# Fitting a nanobody to a helix of mixed character

A surface that sets charged side chains beside greasy ones poses a chemical problem: a binder must cover the nonpolar patches without stranding charges away from water. The site studied here was such a surface, mostly helical, on a DUF2384 domain-containing protein from Enterobacterales.

Target sequence: MENLEAEYPGDAKWEIFYRVYESMYQSSEIMELAVEIGGHKDIATVIYGLLGAEECFEWIHKKIPILDGLTPLECIKSVSLMRRLKTALMRMPC

Starting nanobody: QVQLVESGGGLVQAGGSLRLSCAASGSGFARAIVGWYRQAPGKQRELVAAIGSADTTLYADSVKGRFTLSRDNAKNTVYLQMNSLKPEDTAVYYCNVRYLGSYWGQGTQVTVSS

The two are predicted to dock like this:
Amino acid sequence: MENLEAEYPGDAKWEIFYRVYESMYQSSEIMELAVEIGGHKDIATVIYGLLGAEECFEWIHKKIPILDGLTPLECIKSVSLMRRLKTALMRMPC
Amino acid sequence: QVQLVESGGGLVQAGGSLRLSCAASGSGFARAIVGWYRQAPGKQRELVAAIGSADTTLYADSVKGRFTLSRDNAKNTVYLQMNSLKPEDTAVYYCNVRYLGSYWGQGTQVTVSS
């Protein structure tokens, strides 16, 4: 069984990762996305940077195979599932 | 297709209050992300406040504690309560609705005199 949240490399590494995106992307769409995903600006910044202004709003509603068929919106509902989402984002190709 | 009507703007003295409304037509409003933007003469349009479909709100630092955004899905309307207004809040305020696309209102003028 694949347990992606167990492979989460820790909050310190997540912060380093998202701060790279934060340094490259500043947009009102990030705030709009953040309010839709529970106020998580760090996650919103990474999703925006990976997918761009149009796709980022659609992607959060899609069932994603690396998330075991969950949507990103479902993943923000618990610490464990948030770790799954963060780990997935850290592995996505640019 | 979504049509938006902003209202509630006007002239007010510093320290006063205004309540802006953004009324939307069309389906899907309850799932929409709504943002209020403002643009002062000679400046770029900036996000002031946003509210998601689950009513999470975020505010620009310049308005935190003074502005409150709320949503009434029964009326397809979002309200921006603006308290403790300052001359630097003077701008045209625009409503943006995002649901399967992004739609803008025509804007409502807010003028705060000292």
């Amino acid at each position: 069984m694949e347990n992606l949240e167990a492979e989460y490399p820790g909050d310190a590494k997540w912060e380093i990762f998202y701060r790279v995106y934060e340094s490259m992307y500043q947009s009102s769409e990030i705030m709009e996305l953040a309010v839709e995903i529970g106020g998580h600006k760090d996650i919103a910044t990474v999703i925006y940077g990976l997918l761009g202004a149009e796709e980022c709003f659609e992607w959060i509603h899609k069932k994603i195979p690396i998330l075991d068929g969950l949507t990103p919106l479902e993943c923000i509902k618990s610490v464990s599932l948030m770790r799954r989402l963060k780990t997935a984002l850290m592995r996505m190709p640019c | 297709q979504v049509q938006l009507v902003e209202s509630g703007g006007g002239l007010v003295q510093a320290g006063g209050s205004l309540r802006l409304s953004c009324a939307a037509s069309g389906s899907g409003f309850a799932r929409a992300i709504v943002g209020w933007y403002r643009q002062a003469p000679g400046k770029q349009r900036e996000l002031v406040a946003a509210i998601g479909s689950a009513d999470t709100t975020l505010y620009a630092d310049s308005v935190k504690g003074r502005f409150t955004l709320s949503r009434d899905n029964a009326k397809n309307t979002v309200y921006l309560q603006m308290n403790s207004l300052k001359p630097e809040d003077t701008a045209v305020y625009y409503c943006n609705v995002r649901y399967l696309g992004s739609y803008w209102g025509q804007g409502t003028q807010v003028t705060v005199s000292s």

Numbering runs sequentially along each chain and follows no antibody scheme. All structures and outcomes were computed, with each effect judged by comparing predicted interfaces, and nothing was measured.

At the start, the binder's Ile33 lay against the target's Glu32, Glu36 and Phe57, while its Arg98 formed a salt bridge with Glu32 and rested on Phe57. The binder's Tyr37 hydrogen-bonded to Ser28 and Glu32, and its Ser53 to Glu36. Its Ala50, Thr56 and Leu58 covered the target's Val35, and Leu47 and Leu58 met Met31. Each round altered the current lead, initially this design.

## The binder's approach to Glu32 and Phe57

Round 1 combined I33F and N96G, and owing to the pair, the predicted complex weakened greatly. The binder's Ile33, in CDR1, had fitted against the target's Glu32, Glu36 and Phe57, whereas Asn96, in CDR3, had only grazed Glu32. The variant could not be placed reliably. A phenyl ring may have been too bulky, or glycine may have loosened CDR3.

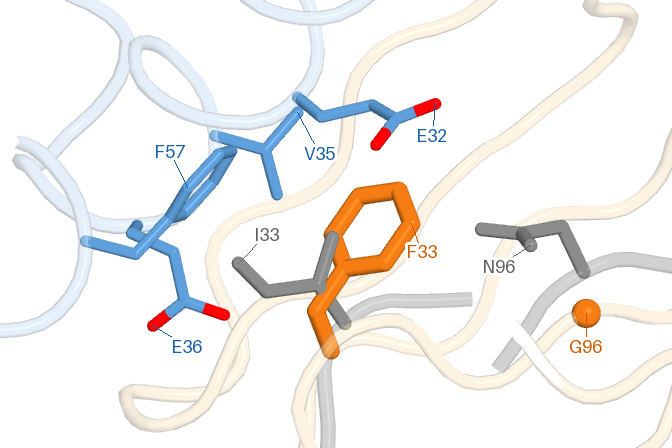
I33F and N96G near the target's Glu32, Val35, Glu36 and Phe57, with old side chains in gray, new ones in orange and target residues in blue. In every panel, a dashed line is a polar contact in that particular model; the discussion ignores those that don't recur across predictions.

## CDR2 over Met31 and Val35

Round 2 brought I51V and L58I, and my guess from the prediction was that they weakened binding severely. In CDR2, Ile51 had hardly reached the target's Val35, but Leu58 had contacted Met31, Ala34, Val35 and Lys41. No dependable pose emerged. Both substitutions kept the nonpolar chemistry, which suggested that shape mattered: isoleucine branches nearer the backbone than leucine does.

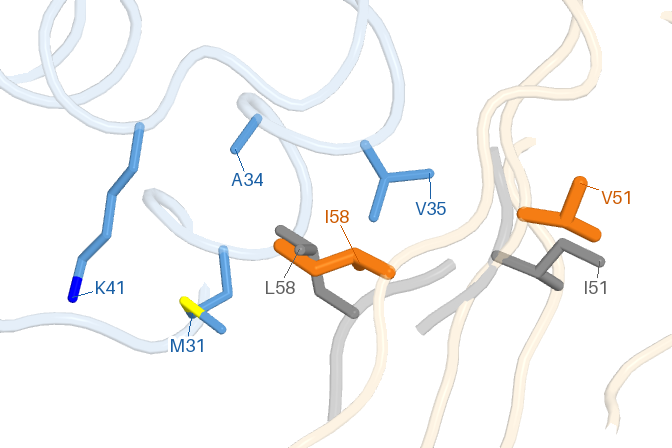
L58I and I51V beside the target's Met31, Ala34, Val35 and Lys41.

In round 3, the modelled interaction of the D55G and L58F variant gained strength over the current lead. Binder position 55 made no lasting target contact with either side chain. Phe58 kept only Met31 of leucine's four partners; elsewhere, the binder's Tyr37 settled against Glu32 and its Leu47 left Met31.

These contacts did not readily explain the gain. Aromatic rings pair well with methionine, and removing an aspartate could have eased repulsion from an acidic site, but neither substitution could claim the credit alone. Both were carried forward in the new lead.

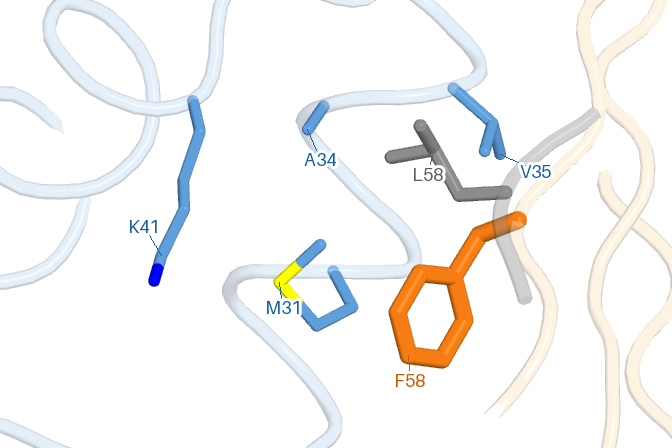
L58F with the target's Met31, Ala34, Val35 and Lys41.

Round 4 paired G52P with F58S, and against the current lead, this variant lost heavily on predicted affinity. The binder's Gly52 had skimmed the target's Val35 and Glu36, and Phe58 had covered Met31. The new binding geometry was uncertain. Proline restricts the backbone and serine offers little nonpolar surface, so either could have been responsible.

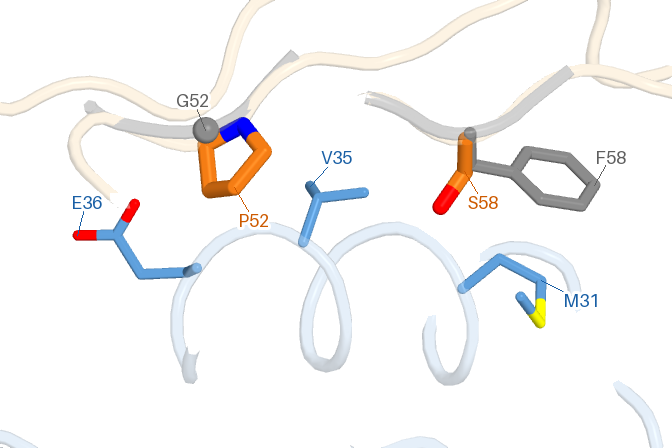
G52P and F58S, laid onto the earlier design's pose, near the target's Met31, Val35 and Glu36.

Round 5 tried T56N with F58R, and my read of the model was a probable large loss in affinity. The binder's Asn56 lay on the target's Val35, as threonine had. Arg58 reached Met31, Val35 and Lys41 and hydrogen-bonded to the backbone of Gly39, while the binder's Leu47 returned to Met31.

A wider set of contacts thus did not make a better design. Perhaps the positive charge sat poorly near Lys41, or asparagine made a less suitable cover for valine.

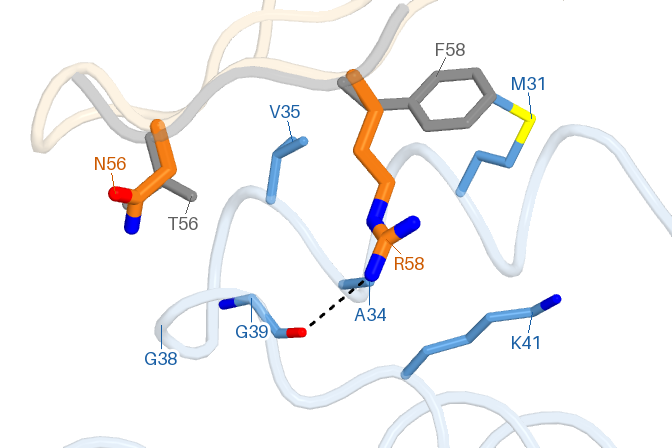
F58R and T56N among the target's Met31, Ala34, Val35, Gly38, Gly39 and Lys41.

## CDR1 and CDR2 around Val35 and Glu36

Round 6 introduced I33K and T57I, which amounted to a major predicted setback. The binder's Thr57 had only brushed Val35, and the variant found no convincing placement. Lysine at position 33 might seem suited to the target's two nearby glutamates, but isoleucine had also touched the target's Phe57. With round 1, this hinted at a preference for a compact nonpolar group, although both tests included a second substitution.

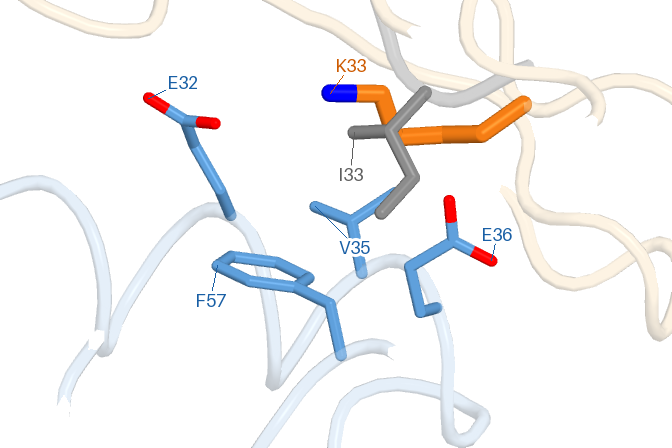
I33K beside the target's Glu32, Val35, Glu36 and Phe57.

Round 7 joined I51A to G52Q, and with them the computed complex weakened sharply. Both binder positions had touched the target only lightly, at Val35 and, for Gly52, also Glu36. The model gave no trustworthy arrangement. Alanine may have removed support within the nanobody, while glutamine may have needed room that was unavailable.

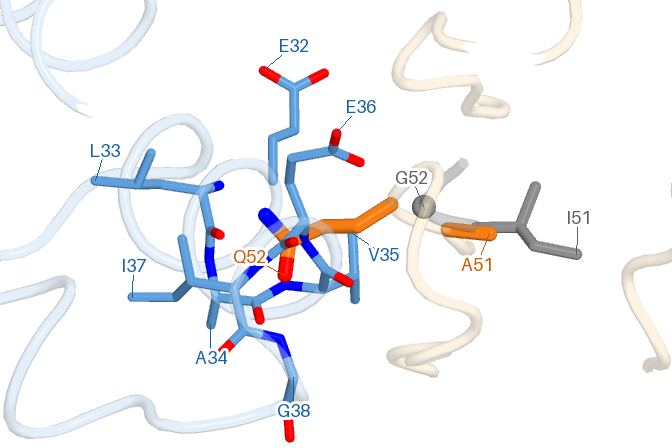
G52Q and I51A, overlaid on the earlier design's pose, along the target's helix from Glu32 to Gly38.

## Binder positions 52, 58 and 98 across the helix face

Round 8 tested G52Q with R98K, and my guess, going by the model, was much weaker binding. The binder's Arg98, in CDR3, had bridged to the target's Glu32 and leaned on Phe57; the variant's contacts could not be established. Lysine keeps the charge but lacks arginine's flat, multiply hydrogen-bonding tip. With glutamine again at position 52, however, lysine could not be singled out.

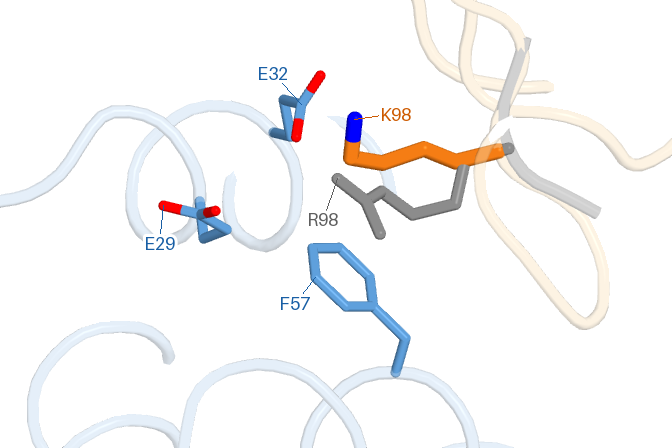
R98K, superimposed on the earlier design's pose, near the target's Glu29, Glu32 and Phe57.

In round 9, the predicted interaction of the F58V and R98H variant lost a great deal of strength against the current lead. Binder residues serving both Met31 and the Glu32–Phe57 pair had changed, and no reliable pose resulted. Valine is small and histidine is short and mostly uncharged, so each plausibly fell short of its partners.

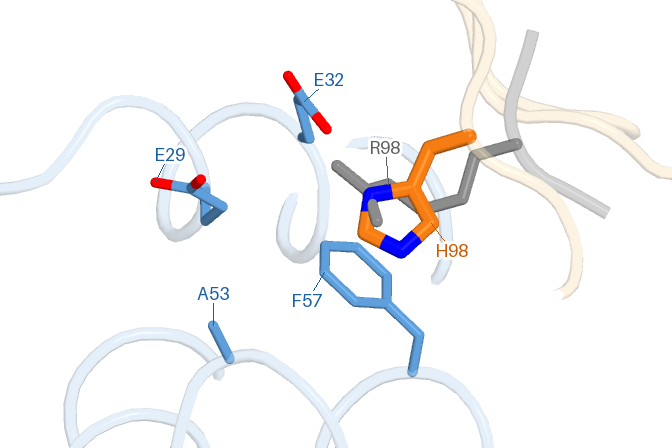
R98H with the target's Glu29, Glu32, Ala53 and Phe57.

Round 10 made R98Y alone, and the variant trailed the current lead by far on expected affinity. Its position on the target was unresolved. Tyrosine could in principle lie against the target's Phe57, but it cannot form a salt bridge with Glu32. This isolated change suggested that a flat side chain was no replacement for arginine's combination of charge, reach and shape.

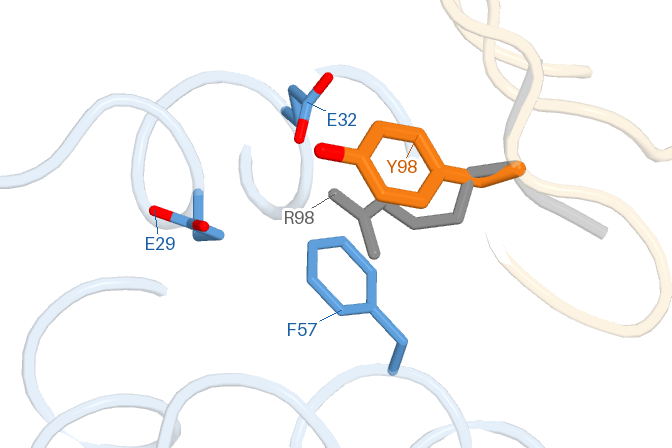
R98Y, placed on the earlier design's pose, near the target's Glu29, Glu32 and Phe57.

Round 11 made F58I, which I read as a probable steep drop in modelled affinity. The binder's ring over Met31 was gone, and the variant had no credible docking. Leucine and phenylalanine had both supported a complex, whereas no variant with isoleucine or valine here did. Branching next to the backbone therefore seemed a poor fit, however hydrophobic the residue.

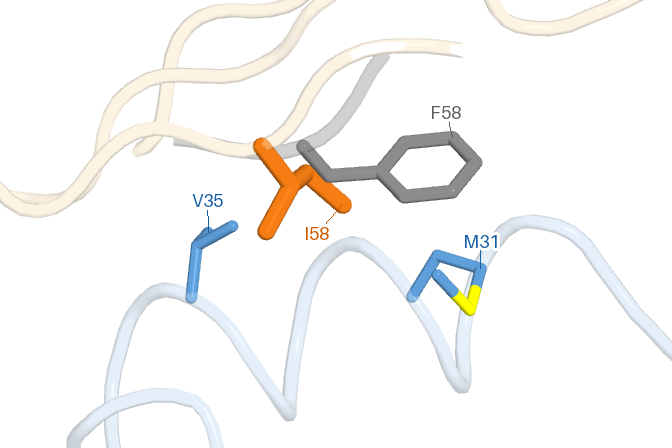
F58I beside the target's Met31 and Val35.

Round 12 tried G52R, in summary a large setback in the prediction. The binder's glycine had sat just within reach of the target's Glu36, so a positive charge might have looked attractive. Yet no pose could be trusted, perhaps because there was no space for a side chain so close to the helix.

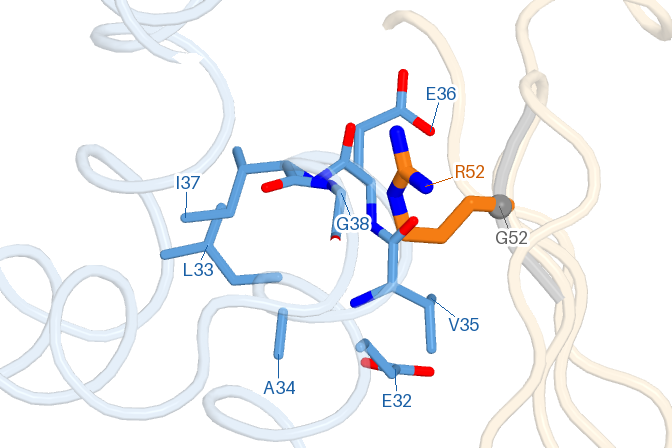
G52R, laid onto the earlier design's pose, along the target's helix from Glu32 to Gly38.

Round 13 made G52S, and owing to it, the modelled complex weakened drastically. The light contact with the target's Val35 and Glu36 gave way to an uncertain placement. Serine is among the smallest additions possible, so the binder apparently needed either very close approach here or a backbone conformation that favors glycine.

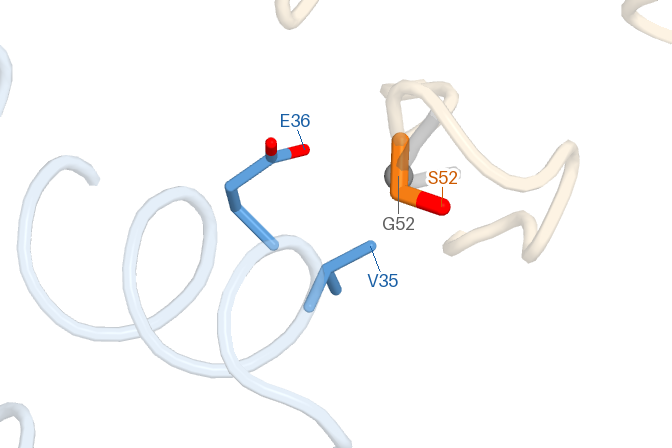
G52S next to the target's Val35 and Glu36.

Round 14 combined G52L and R98K, and my guess from the computation was that binding weakened greatly. Neither the approach to the target's Val35 nor the bridge to Glu32 could be confirmed. Since replacing Gly52 alone had already proved costly, leucine might have accounted for the whole loss, leaving lysine's effect unknown.

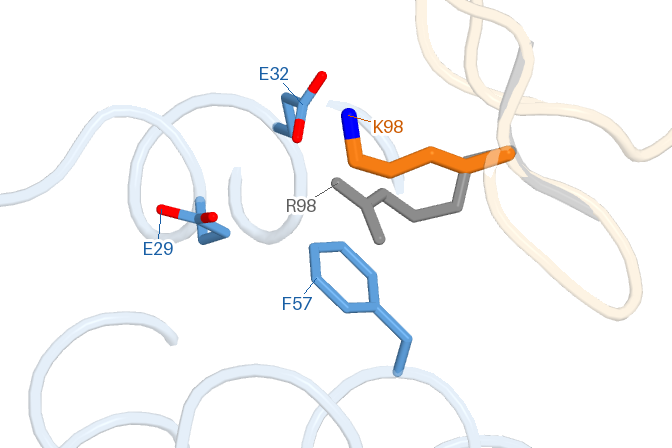
R98K, overlaid on the earlier design's pose, with the target's Glu29, Glu32 and Phe57.

In round 15, the computed interaction of the R31L and R98L variant fell far below that of the current lead. The binder's Arg31, in CDR1, had been marginally in touch with the target's Glu36, while Arg98 had paired with Glu32. No clear pose was found. Removing two positive charges opposite an acidic surface was a plausible cause, though their shares could not be separated.

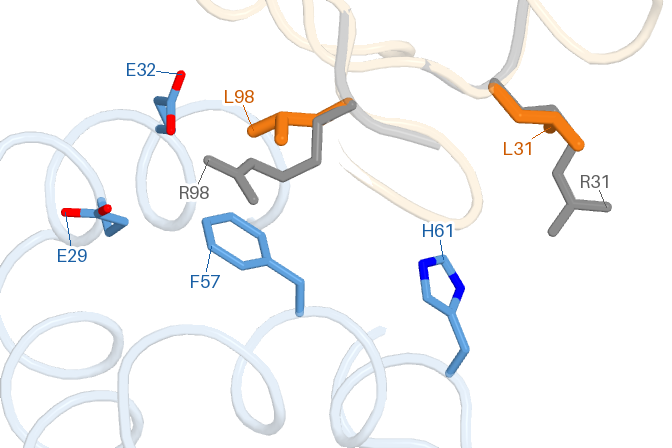
R98L and R31L, set onto the earlier design's pose, near the target's Glu29, Glu32, Phe57 and His61.

Round 16 made G52M, and against the current lead, the variant lost badly on predicted affinity. Methionine is flexible and could have suited the target's Val35, but this binder too lacked a dependable placement. Charged, small polar and nonpolar replacements had now each failed alone, pointing to a need for glycine itself.

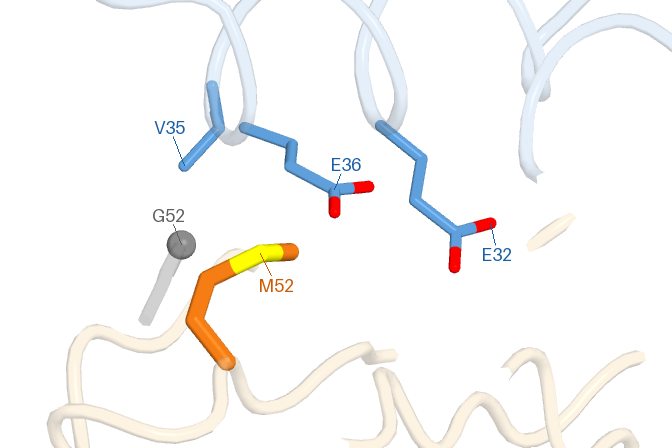
G52M near the target's Glu32, Val35 and Glu36.

## CDR3 beside Glu29 and Glu32

Round 17 introduced S102R, and my read of the prediction was a probable gain in affinity. The binder's Ser102 had made no steady contact, whereas Arg102 formed salt bridges with the target's Glu29 and Glu32. The binder's Tyr37 stopped packing against Glu32 but kept its hydrogen bond. Arginine's length and charge apparently let it engage two glutamates on neighboring helical turns, and the substitution was kept.

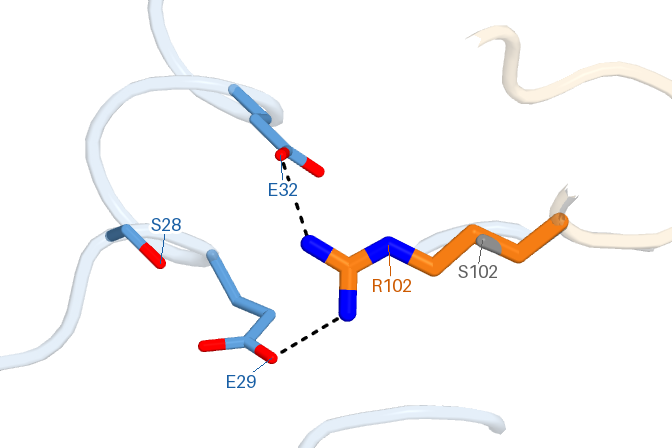
S102R with the target's Ser28, Glu29 and Glu32.

## What the target wants from a binder

The best design overall carried D55G, L58F and S102R. Its interface was modelled with confidence, and it was predicted to bind far better than the start.

Final nanobody: QVQLVESGGGLVQAGGSLRLSCAASGSGFARAIVGWYRQAPGKQRELVAAIGSAGTTFYADSVKGRFTLSRDNAKNTVYLQMNSLKPEDTAVYYCNVRYLGRYWGQGTQVTVSS

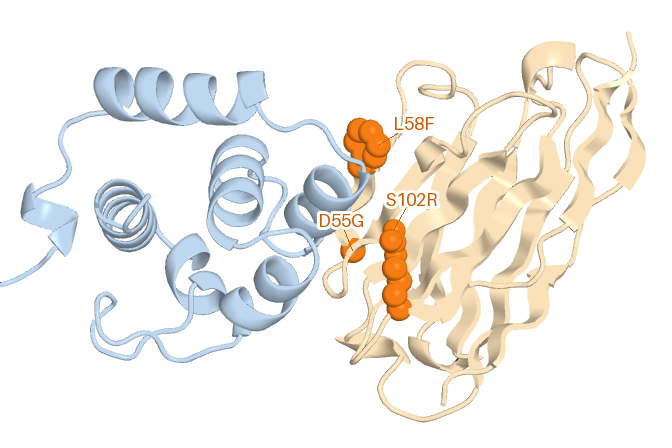
The whole final complex, with the target in pale blue, the binder in pale orange and side chains that differ from the start as orange spheres.

The predictions favored arginine at binder positions 98 and 102, the first serving the target's Glu32 and Phe57 and the second Glu29 and Glu32. They favored glycine at 52, close to Val35 and Glu36, and phenylalanine at 58 over Met31, although its advantage over leucine was seen only alongside Gly55. Ile33 appeared to suit its compact nonpolar role, on evidence from paired substitutions only.

The binder's Tyr37 and Ser53 supplied hydrogen bonds, and its Ala50 and Thr56 covered Val35, but none was tested alone. The predictions argued against a side chain at 52, isoleucine at 58 and tyrosine at 98, and less directly against other replacements at 58 and 98. Positive charge was not favored everywhere on this acidic face: it helped where it could reach the glutamates without disturbing the close fit against the helix.